The target was a TfoX N-terminal domain-containing protein from Actinomycetes, possibly represented here by a single domain.

Target sequence: MPADTAGPPSDQPPATTGAVTRPRAEPPADPARRLLDRVGRAFPHERLREVRMFGVTAVMADDVMVVAVHRDGSLLVRVDPAEDAALLERPHAHRAEMGAGRSMGEGWIRVGPSAVETDQGLGGWLQPVVRFLASTGA

Starting minibinder, 91 residues: SIMERLIREIQELFREFDGYLRLLKRELEKIRDPEKKREVRSKITEIKNFVIHSIYAFDEVPKLPHSEIRKDIRKMERILQEAKDLLREIS

Predicted starting complex, target first:
């Protein structure tokens, strides 16, 4: 096992699960860990890393924060501000807030767990993120 | 309470990050070598994204064990030191 000094969620290796599988009898990872694994498999980027702060795990594509996963299984996505209004019309999509109801501004959307429960739903939310990342030249 | 003290400590760290990020942005504008400027901009962007992430996650702090909060405060202190070191490098 690689040494993990950053705590549980940030010790995950590359976007794929690699050669090592979990024992059959082990309980499933928490909802956030499961969603992070699914993001890693679905997101078409060579270099993803996880940064955990205060129970929220951000996924970085190189030095760009592209998504974050909350303990309740909801997903924060970073999208092109030009697409923001249309994407907010989707079910379970909300303007991301920072403390005391403050907005993170355009281009940050929090998506409830039910919207990303299926791989199709997750893929539908990751496509705008991929477009955002492409627009930054990353 | 202990939670109140931890929260105040985090808020002070956010203020320090804001100050250093403003200084770093000012020094970035002085860099003339395009390759060096891109390199430094990338480092500043990484620090800025860490701060944004931490501010976004801040609402979760009251729900966490004190030991997890303290671990993350130490991480903030390490990244803040990286910002200070970068500022010295490019000043």
């Amino acid at each position: 096992m690689p040494a993990d000094t950053a705590g549980p969620p940030s010790d995950q290796p590359p976007a794929t699960t690699g050669a090592v599988t979990r024992p059959r009898a082990e309980p499933p990872a928490d909802p956030a860990r499961r969603l992070l694994d699914r993001v890693g498999r679905a997101f078409p980027h060579e270099r993803l890393r996880e940064v955990r702060m205060f129970g929220v795990t951000a996924v970085m594509a190189d030095d760009v924060m592209v998504v974050a996963v909350h303990r309740d299984g909801s997903l924060l996505v970073r999208v092109d501000p030009a697409e923001d209004a249309a994407l907010l019309e989707r079910p379970h999509a909300h303007r991301a807030e920072m403390g005391a109801g403050r907005s993170m501004g355009e281009g940050w959307i929090r998506v409830g767990p039910s919207a990303v429960e299926t791989d199709q739903g997750l893929g539908g939310w990751l496509q705008p993120v991929v477009r955002f990342l492409a627009s930054t030249g990353a | 309470s202990i939670m109140e003290r931890l929260i105040r400590e985090i808020q002070e760290l956010f203020r320090e990050f804001d100050g250093y990020l403003r200084l770093l942005k000012r020094e970035l504008e002085k860099i003339r070598d395009p390759e060096k400027k891109r390199e430094v901009r990338s480092k500043i962007t990484e620090i800025k994204n860490f701060v944004i992430h931490s501010i976004y996650a801040f609402d979760e702090v009251p729900k966490l064990p004190h030991s997890e909060i303290r671990k993350d405060i130490r991480k903030m202190e390490r990244i803040l030191q990286e910002a200070k070191d970068l500022l010295r490098e490019i000043s």

The starting design met the target mainly through its second and third helices. On helix 2, His53 lay against target strands that included Val51, Met53 and Ala58, while Tyr56 reached target His70, Leu76 and Met104. Side chains from all three helices surrounded the target's loop residue Phe54. All structures and binding effects were computed; none were measured experimentally.

## Candidate 1: D59P

D59P raised predicted affinity. On helix 2, Asp59 had hydrogen-bonded to the backbone of target Gly99, whereas proline rested against both Met98 and Gly99 of that loop. Its nonpolar ring may have suited the methionine. This candidate became the current lead.

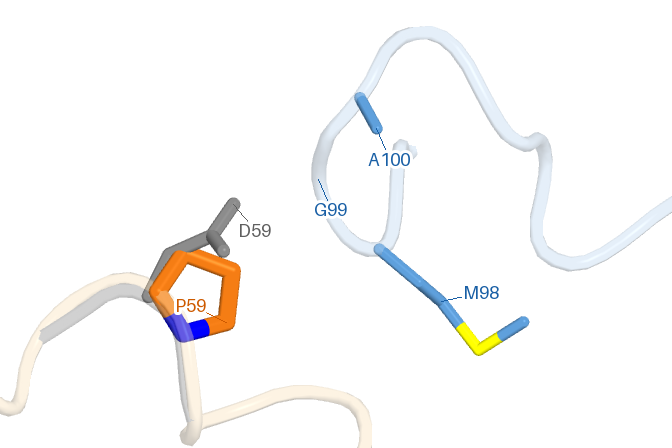
D59P beside target Met98, Gly99 and Ala100, with the old side chain gray, the new one orange and target residues blue. These views use one predicted model apiece and draw its polar contacts as dashes; some don't hold up in repeat predictions, and the text doesn't count them.

## Candidate 2: A57L

A57L was predicted to be very harmful and was dropped. The binder's Ala57 had fitted against target Phe54 and Val56, but the leucine variant could not be placed reliably. A branched side chain may have crowded this spot.

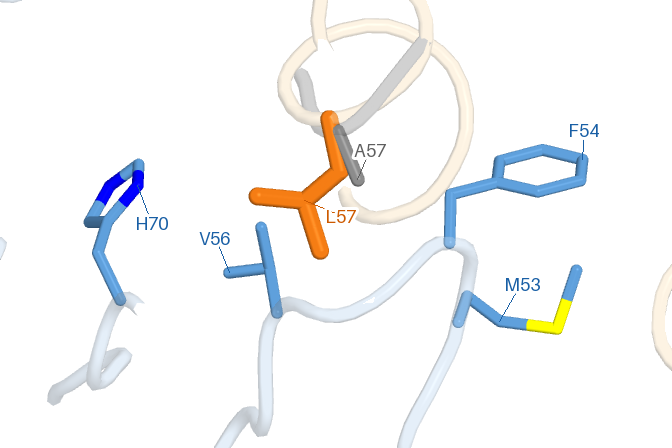
A57L laid onto the earlier pose, near target Met53, Phe54, Val56 and His70.

## Candidate 3: E60D/D72E

Predicted affinity was much lower with E60D/D72E, and the lead was unchanged. Binder Glu60 had only grazed the target, while Asp72 on helix 3 had contacted target Met53 and Phe54 and hydrogen-bonded to the latter's backbone. No dependable pose emerged. Both substitutions preserved charge, suggesting that side-chain length mattered at one or both positions.

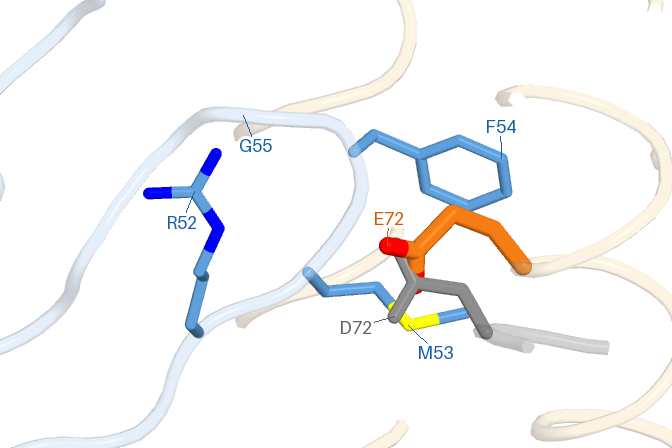
D72E beside target Arg52, Met53, Phe54 and Gly55.

## Candidate 4: I69F/K75A

I69F/K75A sharply lowered predicted affinity and was not kept. On helix 3, Phe69 engaged target Phe54 more fully than isoleucine had. Ala75, however, lost lysine's hydrogen bond to the backbone of target Arg52 and most of its contact with Met53. Either that loss or crowding by the new ring could have been responsible.

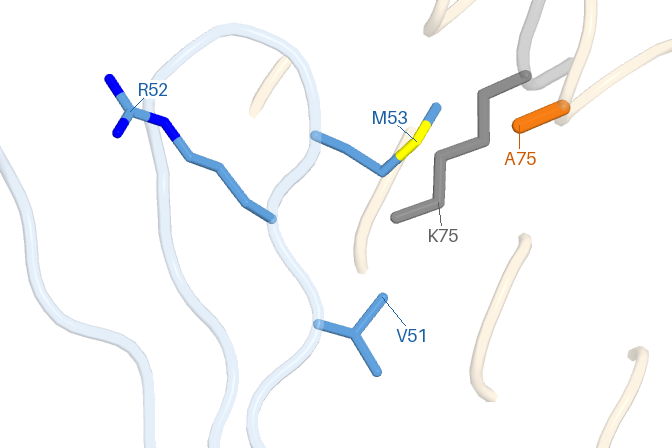
K75A beside target Val51, Arg52 and Met53.

## Candidate 5: D72I

On its own, D72I was predicted to be strongly harmful and was rejected. The complex could not be modelled with confidence. Isoleucine's side chain cannot reproduce aspartate's hydrogen bond to the backbone of target Phe54, which pointed to that bond as a likely anchor.

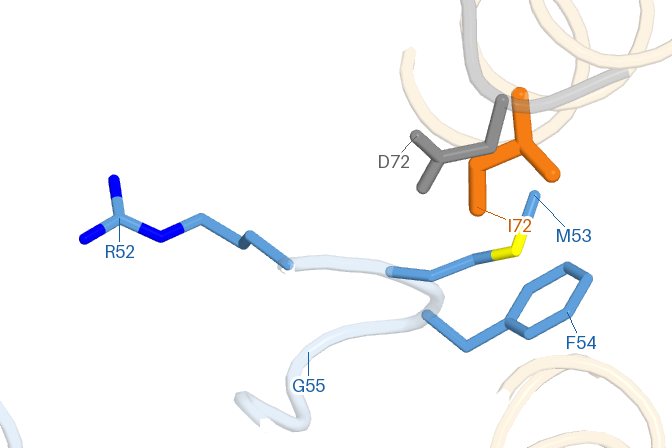
D72I beside target Arg52, Met53, Phe54 and Gly55.

## Candidate 6: I52L/I55R

I52L/I55R was predicted to be helpful and became the current lead. On helix 2, Leu52 reached target Met104 and Trp108, where isoleucine had made no consistent contact, while Arg55 largely gave up contact with target Met98. Binder His53 and Lys75 lost hydrogen bonds to the backbones of target Val51 and Arg52, respectively. The added hydrophobic contact may have compensated, but neither substitution was tested alone.

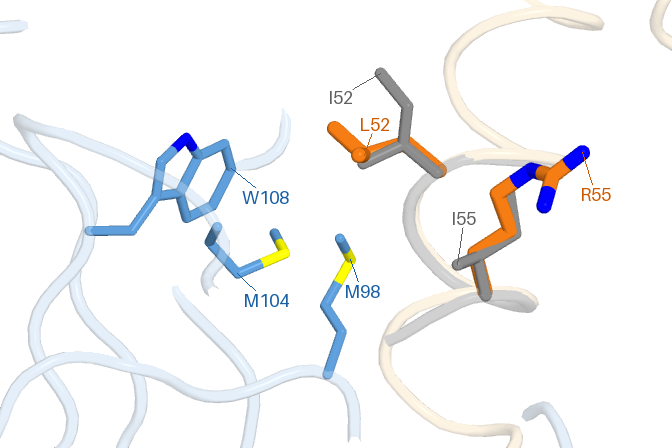
I52L/I55R with target Met98, Met104 and Trp108.

## Candidate 7: Y56M

Y56M was predicted to be harmless but did not displace the lead. Methionine lost tyrosine's hydrogen bond to target His70 and its contact with Val56, kept Leu76 and Met104, and added Met65 and Ala68. Binder Glu60 picked up a hydrogen bond to target His70, possibly helping to offset the loss.

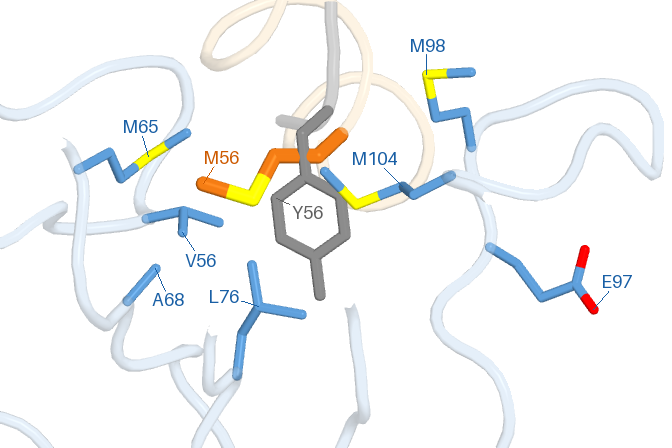
Y56M among target Val56, Met65, Ala68, Leu76 and Met104.

## Candidate 8: Y56I/D72I

With Y56I/D72I, predicted affinity was far lower, and the pair was discarded. Binder Ile56 stayed on the hydrophobic patch without bonding to target His70. Binder Ile72 still touched target Phe54 but lost the backbone hydrogen bond and the Met53 contact. Given its earlier effect alone, D72I was the likelier cause.

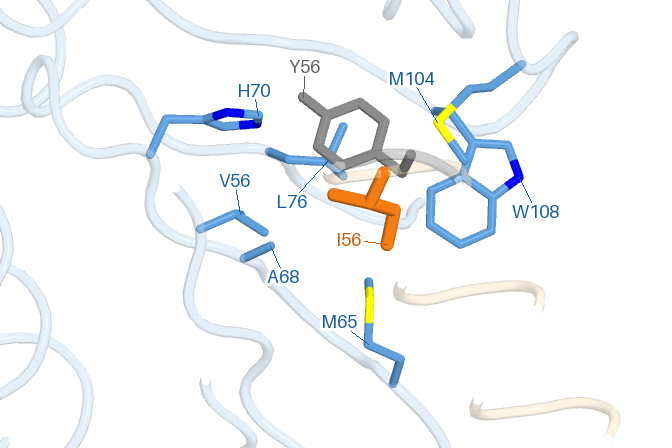
Y56I among target Val56, Met65, His70, Leu76 and Met104.

## Candidate 9: H53Y

H53Y was predicted to be harmful and was not retained. Histidine had hydrogen-bonded to the backbone of target Val56; tyrosine added backbone bonds to target Val51, Thr57 and Ala58. Elsewhere, binder Asn49 lost its bond to the backbone of target Asp63, and binder Tyr56 lost contact with target Val56. The larger ring may have gained locally at its neighbours' expense.

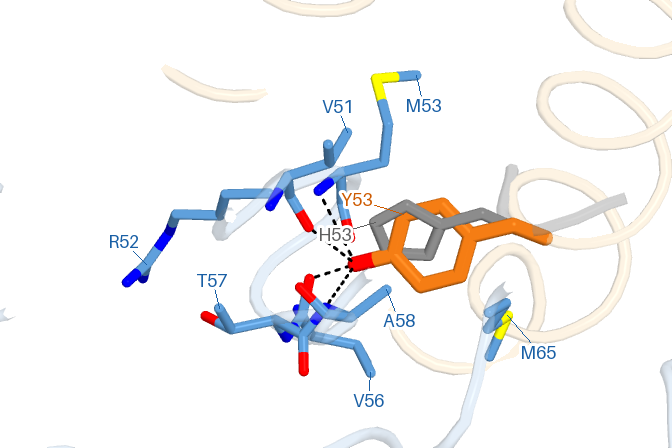
H53Y against target Val51, Met53, Val56, Thr57, Ala58 and Met65.

## Candidate 10: T45Y/H53Y

T45Y/H53Y gave much lower predicted affinity than the current lead, which remained in place. Binder Thr45 had brushed target Asp63, but tyrosine found no stable partner. Binder Tyr53 bonded to the backbone of target Val51 instead of Val56. The binder's Asn49 again lost its Asp63 bond, and its Leu52 left target Trp108, suggesting that helix 2 sat less well.

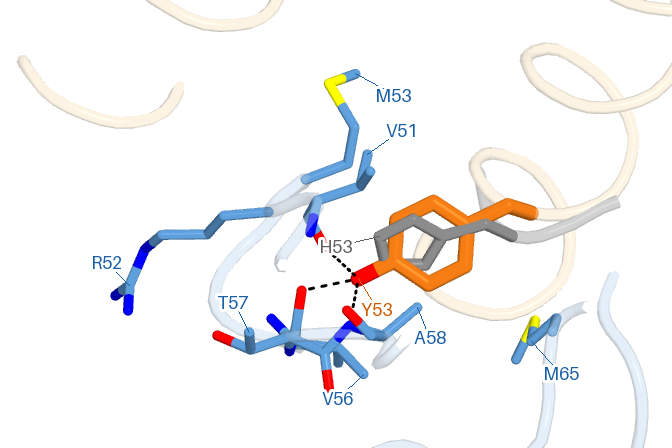
H53Y in the double variant, with target Val51, Arg52, Met53, Ala58 and Met65.

## Candidate 11: T45R/F50Y

T45R/F50Y left predicted affinity about the same and was not carried forward. On helix 2, Arg45 turned a marginal contact with target Asp63 into a salt bridge, and Tyr50 lay against target Met53 as phenylalanine had. The cost of removing water from the charges may have cancelled the bridge's benefit.

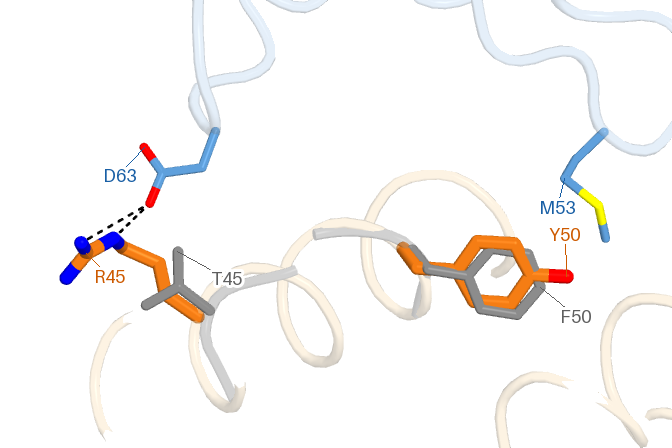
T45R/F50Y with target Met53 and Asp63.

## Candidate 12: Y56D/P59D

Y56D/P59D was predicted to be neutral, so the lead stood. Binder Asp56 kept the hydrogen bond to target His70 with less packing, while Asp59 exchanged contact with target Met98 for the original Gly99 backbone bond. New interactions, including a salt bridge from binder Glu46 to target Arg49, may have balanced the loss of proline.

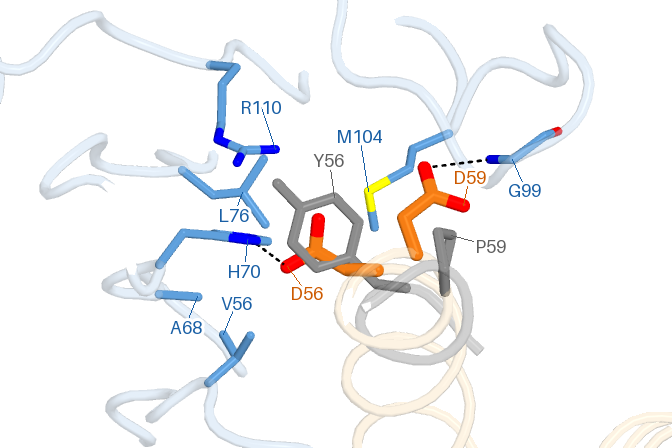
Y56D/P59D with target His70, Leu76, Gly99 and Met104.

## Candidate 13: E60W/K75Y

A large drop in predicted affinity ruled out E60W/K75Y. Binder Trp60 lay against the target's Arg71 and Asp72, replacing glutamate's glancing contacts, and binder Tyr75 preserved contact with target Met53. Binder Leu64 lost contact with target Arg71, but these changes did not readily explain so large a decline.

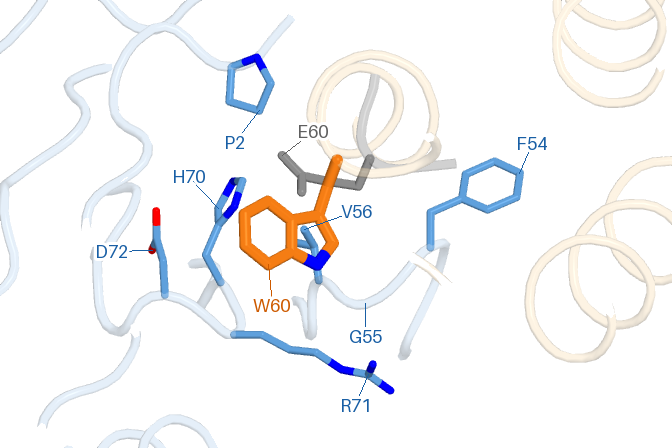
E60W near target Phe54, Val56, His70, Arg71 and Asp72.

## Candidate 14: I7M

I7M, on helix 1, was predicted to be harmless and was not adopted. Neither isoleucine nor methionine touched the target consistently, in keeping with a conservative exchange outside the interface.

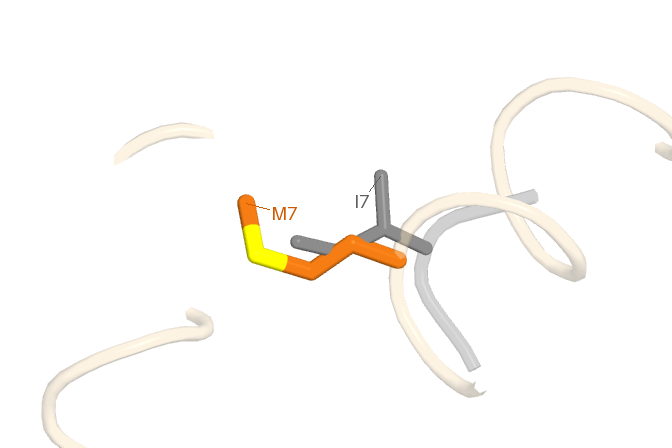
I7M, with no target residue close enough to be drawn.

## Candidate 15: K75R

Predicted affinity was essentially unchanged by K75R, and the lead kept lysine. Arginine hydrogen-bonded to the backbone of target Arg52 in place of lysine's packing against Met53. The two long, basic side chains appeared interchangeable here.

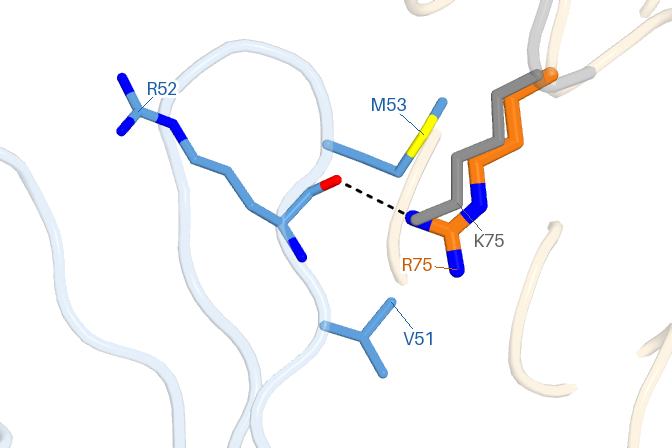
K75R beside target Val51, Arg52 and Met53.

## Candidate 16: E46F/L52I

E46F/L52I had higher predicted affinity and became the current lead. On helix 2, Glu46 had sat near the similarly charged target Asp63; phenylalanine instead lay against both Asp63 and Arg49. The restored binder Ile52 kept target Trp108 but lost Met104, and binder Ser42, Thr45 and Asn49 gained contacts around target Asp63 and Val64. Relief of charge repulsion was a plausible explanation, although E46F was not isolated.

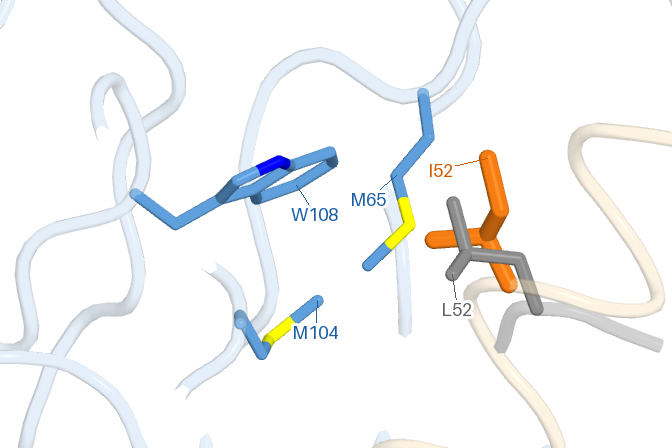
L52I with target Met65, Met104 and Trp108.

## Candidate 17: D72F

D72F was predicted to be very harmful and was set aside. Phenylalanine kept aspartate's contacts with target Met53 and Phe54 but lacked the backbone hydrogen bond, and binder Thr45 and Asn49 also lost contacts. Nonpolar packing apparently could not replace the polar anchor.

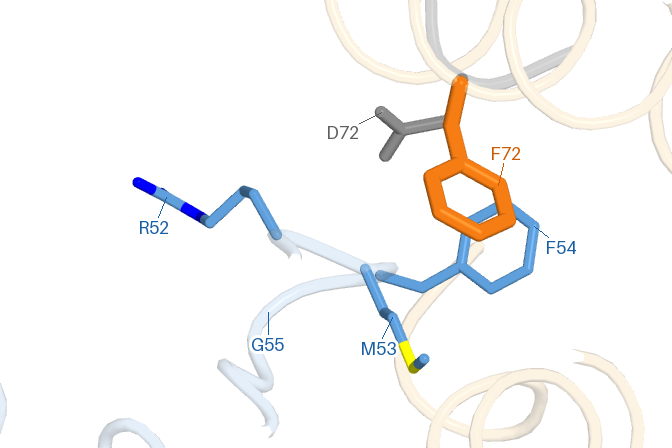
D72F beside target Arg52, Met53, Phe54 and Gly55.

## Candidate 18: I10Y/D72Q

I10Y/D72Q lowered predicted affinity greatly and was rejected. On helix 1, Tyr10 only skimmed target Phe54, against which isoleucine had packed. Binder Gln72 touched Phe54 without bonding to its backbone, and binder Glu68 lost its salt bridge to target Arg52. The result matched the other Asp72 replacements, though I10Y may have contributed.

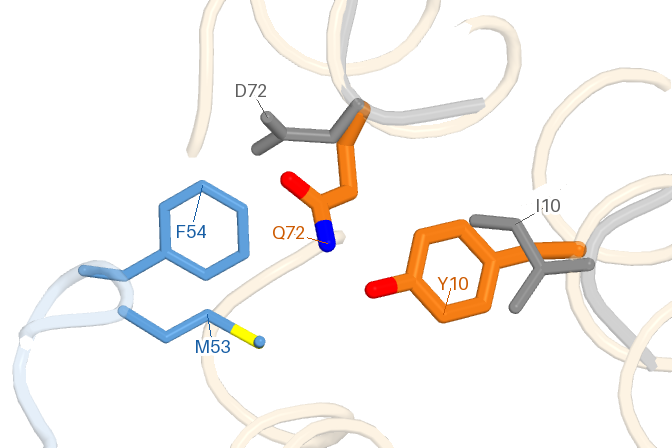
I10Y/D72Q near target Met53 and Phe54, with the old binder laid onto the new pose.

## Candidate 19: A57K

A57K was predicted to be harmless but brought no gain and was not kept. Lysine retained alanine's contact with target Val56, lost Phe54, and hydrogen-bonded to the backbone of target Glu97 while approaching the positively charged Arg110. Its flexible, unbranched chain may have escaped the crowding suspected for leucine.

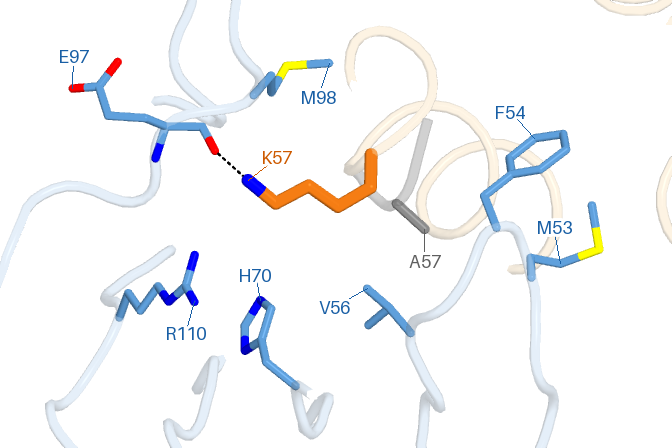
A57K among target Phe54, Val56, Glu97 and Arg110.

## Final design and target preferences

The best design was candidate 16, with much higher predicted affinity than the start and a confidently modelled interface. It carried E46F/I55R/D59P, position 52 having returned to isoleucine.

Final sequence: SIMERLIREIQELFREFDGYLRLLKRELEKIRDPEKKREVRSKITFIKNFVIHSRYAFPEVPKLPHSEIRKDIRKMERILQEAKDLLREIS

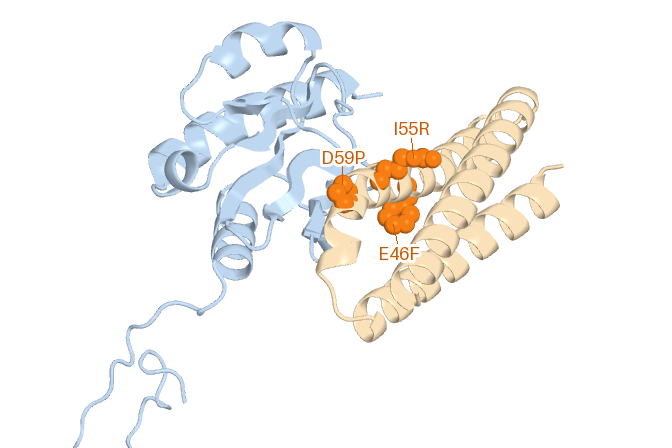
The final complex, with the target pale blue, the binder pale orange and the E46F/I55R/D59P side chains as orange spheres.

The predictions most clearly favored aspartate at binder position 72, bonded to the backbone of target Phe54, with binder Ile10, Ala57, Val61, Leu64 and Met76 forming a nonpolar surround for that residue. Along helix 2, they favored histidine over tyrosine at 53 against the target strands, and proline at 59 beside target Met98. Paired substitutions more tentatively supported an uncharged aromatic residue at 46 near target Asp63, an aliphatic residue at 52 against target Trp108, and arginine at 55.

Binder position 56 tolerated methionine, 57 lysine and 75 arginine. The changes to avoid were replacement of Asp72, leucine at 57, tyrosine at 53, and the pairs I69F/K75A and E60W/K75Y. Overall, the predictions favored preserving the fit around target Phe54 while refining the contacts along helix 2.